# Redesigning a nanobody against a bacterial HPt domain-containing protein

Target, a bacterial HPt domain-containing protein: MASLSSEPRITAPALDRPIDLVHLSRVAFGDRALEREVLGLFMRQSAIQLDRLKGARTAQTFGVAAHTLKGSALGIGAQHVAIIAAEAEALAGQHDTAEAFEVLARLEARVAESHLYISQLLAGGH

Starting nanobody, numbered sequentially along the chain: QVQLVESGGGLVQAGGSLRLSCAASGFTFIPFWMYWYRQAPGKEREWVAAIMVLGLYTEYADSVKGRFTISRDNAKNTVYLQMNSLKPEDTAVYYCYVDDEDEYWGQGTQVTVSA

In silico complex, binder last:
Amino acid sequence: MASLSSEPRITAPALDRPIDLVHLSRVAFGDRALEREVLGLFMRQSAIQLDRLKGARTAQTFGVAAHTLKGSALGIGAQHVAIIAAEAEALAGQHDTAEAFEVLARLEARVAESHLYISQLLAGGH
Amino acid sequence: QVQLVESGGGLVQAGGSLRLSCAASGFTFIPFWMYWYRQAPGKEREWVAAIMVLGLYTEYADSVKGRFTISRDNAKNTVYLQMNSLKPEDTAVYYCYVDDEDEYWGQGTQVTVSA
């Protein structure tokens, strides 16, 4: 009977993690060394794009940086970052508003979350 | 120093196809993405497609999904954009782009799609 009432405590690990490890493995052909390399590239790229978002003077500069961060996040399976980066991209025409600044604060938190998780993976020999 | 050289543009009738190439050289780093952007007369430059340099992942703008295909040849350090079912709206200068701490743009290649 329990199966008919949906069990909210059961979640797939990929849905709760900062990085979808199944997606990452697929992108990297299951190659552990390649996985580590693309994770390192993401940490670098996400930091650069976050700085550009915070310093953007135009809607175009903001939009390009948000799009780049969103795509990078989707590419490695960083779904939490991708969701907020998509929100930032949609606000490029309003890049100098309190609403945009609030989204960037949330984005910064998710990027930091992903960086900590990636650091744990790299330290553990993933 | 990084150089990006596009080629393959030209004049084509609506419904036709073109294949653009971007030859990259001079990298002292491995970029995450290589991109195609385009700029139509009187419009802002817009993203078209992206390919992940080291992994199996591509992305497309909604306006080109199903018609354009980005690909790469690692041995030639070259990225391609196969453009099918071309429309007059696709008329633009197409740019290859790489992003890291600095932004690198190619010179652009003109694509003109006549009715």

All structures and outcomes here are computed, and none was tested experimentally.

## Trial 1

Y35->H + A50->N ranked higher than the starting design and became the parent. Binder position 35, in CDR1, only grazed target T68 as either tyrosine or histidine. Position 50, in CDR2, had no steady target contact before or after, so the contacts do not explain the gain.

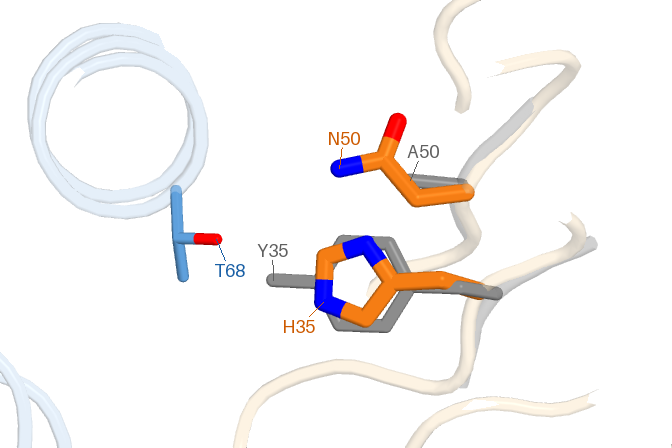
Y35->H + A50->N near target T68, with old side chains gray, new ones orange and target residues blue. Only one of the repeated predictions is pictured each time, with dashes for its possible hydrogen bonds; the text goes by what most predictions agree on, which may be fewer bonds.

## Trial 2

W33->V + D100->F ranked far lower, and the parent stayed. No reliable complex emerged. Binder W33 had rested against target G71 and S72, hydrogen-bonding to the serine, while D100 in CDR3 had formed a salt bridge with target R44. Valine lacks the indole's broad face and phenylalanine has no charge, so either change could have been responsible.

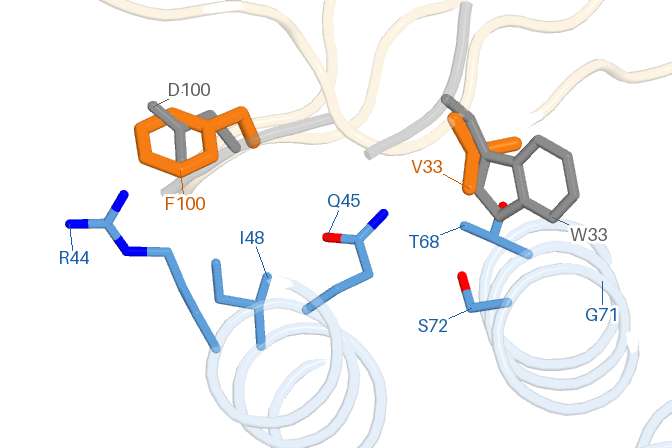
W33->V + D100->F with target R44, G71 and S72.

## Trial 3

With L54->F + D102->E, predicted binding was stronger, and this design became the parent. In CDR2, F54 kept the leucine's contacts with target L34 and E37 and exchanged L41 for V38. Binder V53 picked up target L41, and binder E59 gained a hydrogen bond to target H67, though some packing elsewhere was lost. Position 102 only brushed target R52 in either form. The rearranged CDR2 may explain the gain, but neither change was tested alone.

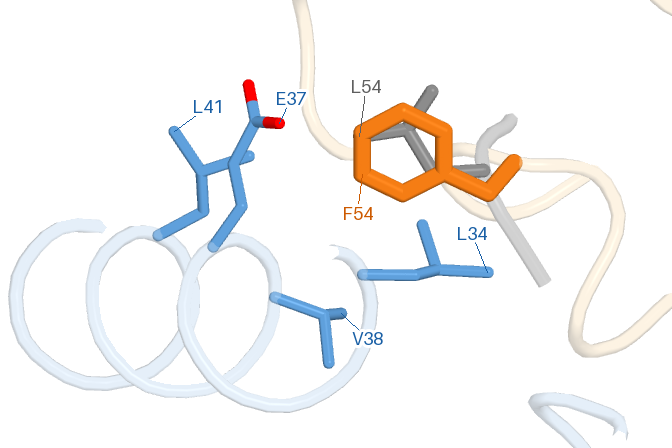
L54->F beside target L34, E37, V38 and L41.

## Trial 4

F32->A + E101->L gave far lower predicted affinity and was discarded. The binder could not be placed with confidence. Its F32 had nestled among target L41, F42, Q45 and S72, a space alanine is too small to fill. Leucine also could not replace the salt bridge from binder E101 to target R44.

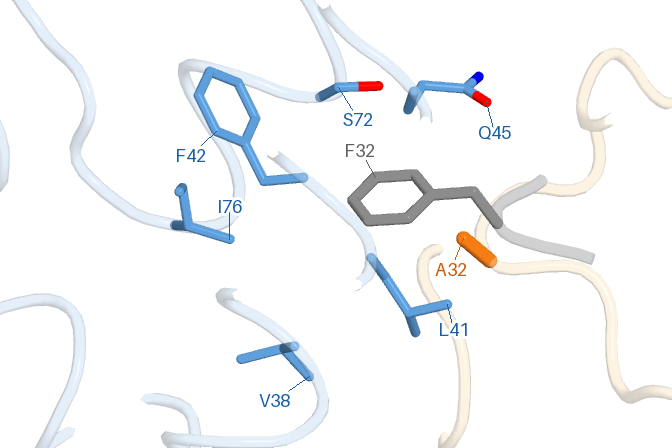
F32->A with target L41, F42, Q45 and S72.

## Trial 5

The parent also stayed after W33->D + N50->A, which ranked far lower and yielded no dependable binding mode. Binder N50 had no steady target contact, making W33 the likelier cause. Glycine leaves a helix surface open for a flat ring to lie on, and a small, charged aspartate would cover target G71 poorly.

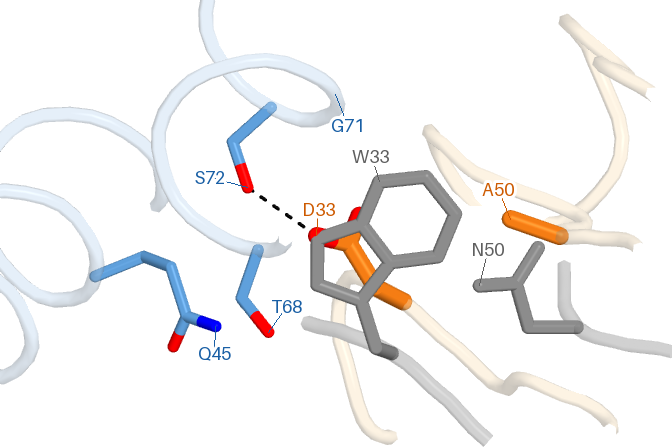
W33->D + N50->A near target T68, G71 and S72.

## Trial 6

F54->L + G55->P ranked higher and supplied the next parent. The restored leucine still touched target L34 and V38, but now reached A28 and I76 in place of the charged E37. Binder P55, like the glycine, made no steady target contact. Proline restricts the backbone and may have helped seat L54 in this hydrophobic pocket, though its effect was not isolated.

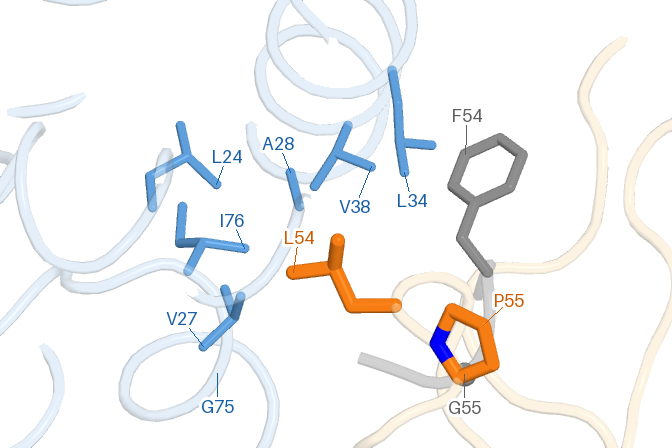
F54->L + G55->P with target A28, L34, V38 and I76.

## Trial 7

Predicted binding was weaker with F29->S + L54->G, so neither change was kept. Binder F29 had leaned on target L41 and R44, whereas serine only skimmed L41. Glycine largely vacated the pocket that L54 had filled, and binder Y57 lost its hydrogen bonds to target H23 and G75. Less buried hydrophobic surface is a plausible cause.

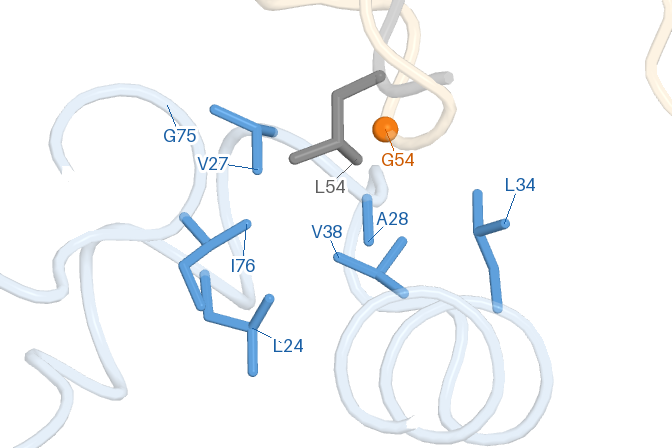
L54->G among target V27, A28, L34, V38 and I76.

## Trial 8

V53->A + D99->E ranked far below the parent and was dropped. No convincing complex was predicted. Binder V53 had covered target V38 and L41, which alanine would do less well. Glutamate kept the charge that had paired binder D99 with target R52, but its extra length may have altered the geometry. The two effects could not be separated.

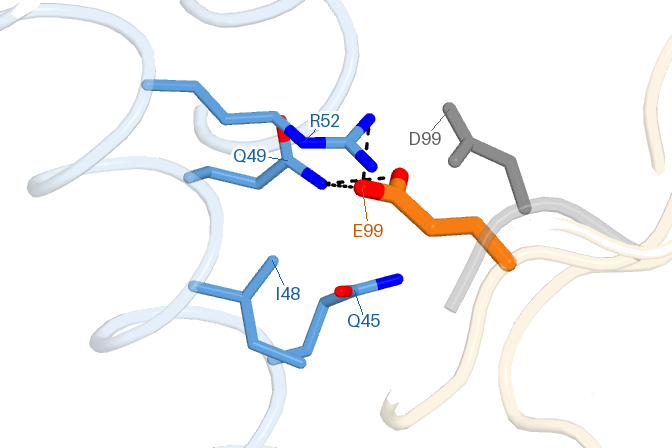
D99->E near target Q45, I48, Q49 and R52.

## Trial 9

H35->Y + N50->A left predicted affinity about unchanged, and the parent was retained. Neither binder position engaged the target steadily before or after. This reversed trial 1, so that early benefit apparently depended on the surrounding design.

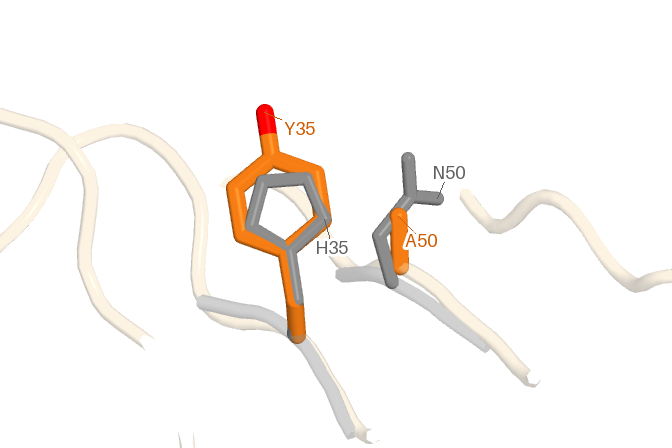
H35->Y + N50->A, with no target residue close enough to be drawn.

## Trial 10

For D99->S + E101->F, predicted binding was far weaker, and the parent stood. Binder S99 hydrogen-bonded to target Q45, Q49 and R52, and F101 lay against target R44, but the salt bridges to both arginines were gone. The binder shifted, losing some contact with target V38 and L41. The new hydrogen bonds evidently did not compensate.

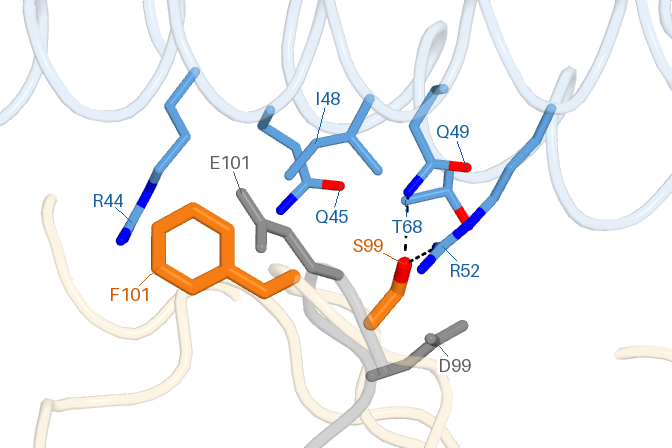
D99->S + E101->F with target R44, Q45, Q49 and R52.

## Trial 11

L54->F + Y57->F ranked lower and was set aside. Binder F54 reached target L24 and V27 but lost I76, while binder M52, V53 and L56 each gave up a contact. Without its hydroxyl, binder F57 could not hydrogen-bond to target H23 or the G75 backbone. Phenylalanine at 54 had been part of a gain in trial 3, so its fit may depend on the loop, which now held P55.

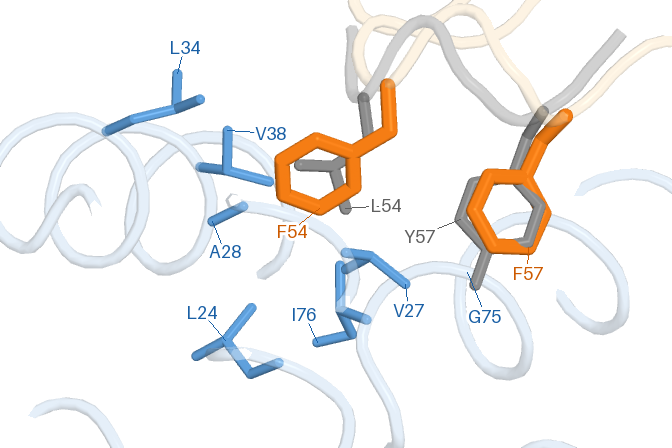
L54->F + Y57->F near target L24, V27, V38, G75 and I76.

## Trial 12

Predicted affinity was far lower with F29->Y + L54->Y, which was not carried forward. Binder Y29 kept target R44 but lost L41. Binder Y54 held on to target L34 and V38 but lost A28 and I76. Both changes brought a hydroxyl to a largely nonpolar surface, where burial may be costly.

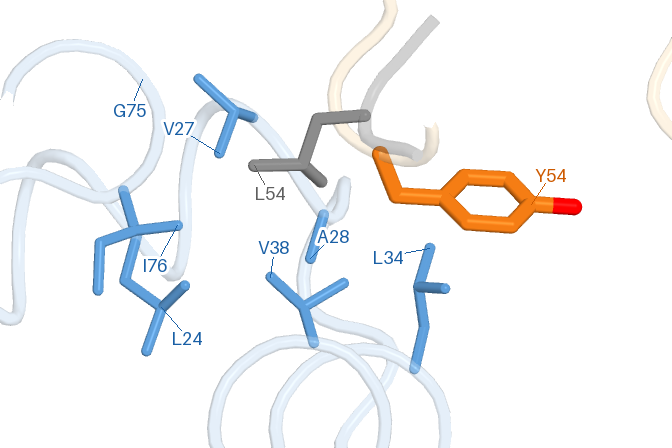
L54->Y with target A28, L34, V38 and I76.

## Trial 13

F32->S + M52->H ranked far lower, leaving the parent in place. Binder S32 made only glancing contact with target L41 and Q45. Binder M52 had lain across target S72 and G75, but histidine scarcely reached S72. Both polar replacements appear to have left this surface poorly covered.

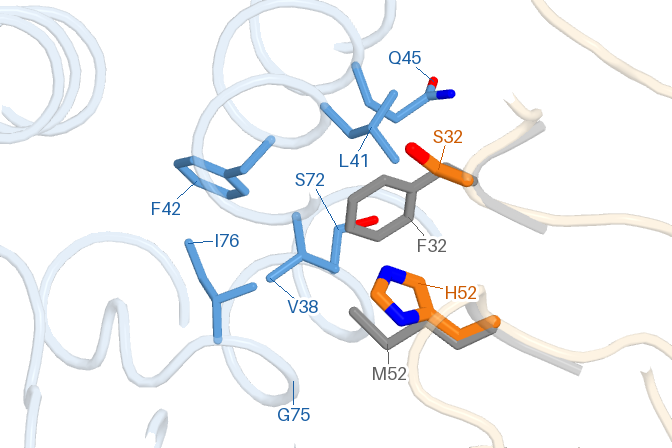
F32->S + M52->H with target L41, F42, Q45, S72 and G75.

## Trial 14

Y57->F + D99->Q gave stronger predicted binding and became the parent. Binder F57 stayed against target V27 and G75 despite losing the tyrosine's hydrogen bonds. Binder Q99 traded the salt bridge with target R52 for packing against that arginine and a hydrogen bond to target Q49. Thus neither the hydroxyl nor this charge was essential to the prediction, which suggests that L54->F in trial 11 and E101->F in trial 10 contributed to those losses.

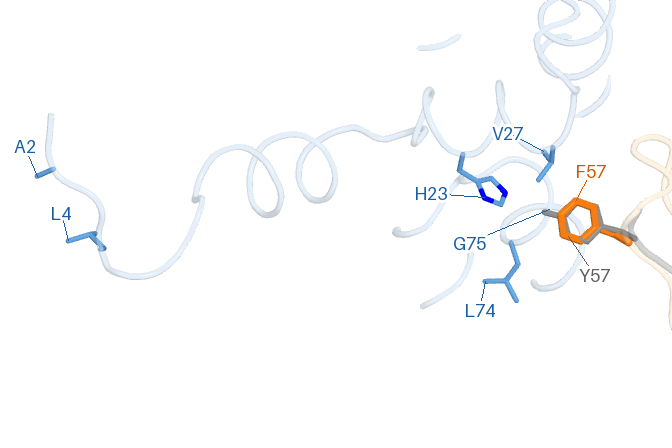
Y57->F beside target H23, V27 and G75.

## Trial 15

With W33->M + L56->F, the design ranked far lower and was rejected. Binder M33 still touched target G71 but lost the hydrogen bond to S72. Binder L56 had contacted target V27 and F29, whereas phenylalanine found no steady partner. The binder shifted and lost packing against target V38, L41 and F42, suggesting that hydrophobicity alone could not replace the original shapes.

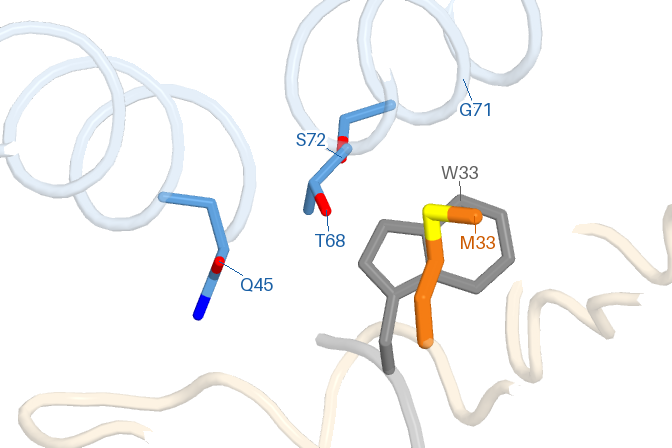
W33->M near target T68, G71 and S72.

## Trial 16

L54->Q + E101->L made predicted binding far weaker, and the parent remained. No trustworthy placement was found. Glutamine put a polar amide where binder L54 had met target A28, L34, V38 and I76, while leucine removed the charge that paired binder E101 with target R44. Both are plausible mismatches.

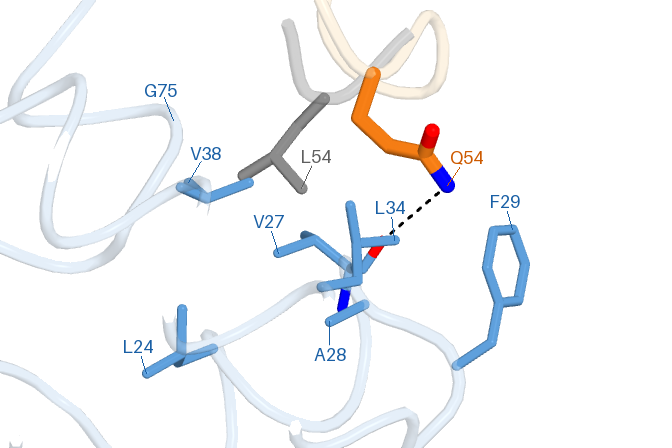
L54->Q among target A28, L34 and V38.

## The final design

The best design came from trial 14 and ranked far higher than the start, with a confidently predicted interface. It carried Y35->H + A50->N + G55->P + Y57->F + D99->Q + D102->E.

Final sequence: QVQLVESGGGLVQAGGSLRLSCAASGFTFIPFWMHWYRQAPGKEREWVANIMVLPLFTEYADSVKGRFTISRDNAKNTVYLQMNSLKPEDTAVYYCYVQDEEEYWGQGTQVTVSA

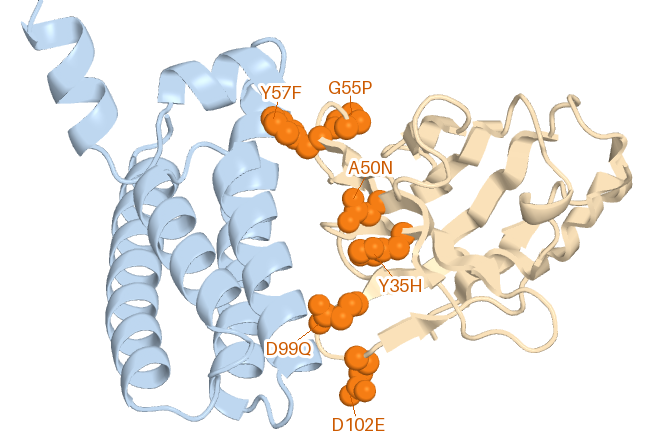
The final complex, with the target pale blue, the binder pale orange and side chains that differ from the start as orange spheres.

## What this target wants from a binder

The predictions favored well-fitted hydrophobic side chains on the target's helices, though paired changes make each position's role an inference. In CDR1, that meant binder F29 against target L41 and R44, F32 beside target L41 and F42, and W33 over target G71 with a hydrogen bond to S72.

In CDR2, they favored binder M52 across target S72 and G75, V53 against target V38 and L41, and L54, followed by proline, in the pocket of target A28, L34, V38 and I76. Binder L56 and an aromatic ring at 57 covered the area around target V27.

In CDR3, they favored acidic binder residues at 100 and 101, facing target R44, while 99 accepted a neutral glutamine beside target Q49 and R52.

The predictions argued against replacing binder W33, shrinking the hydrophobic contact residues, putting polar groups at 32 or 54, and exchanging the acids facing target R44 for nonpolar side chains.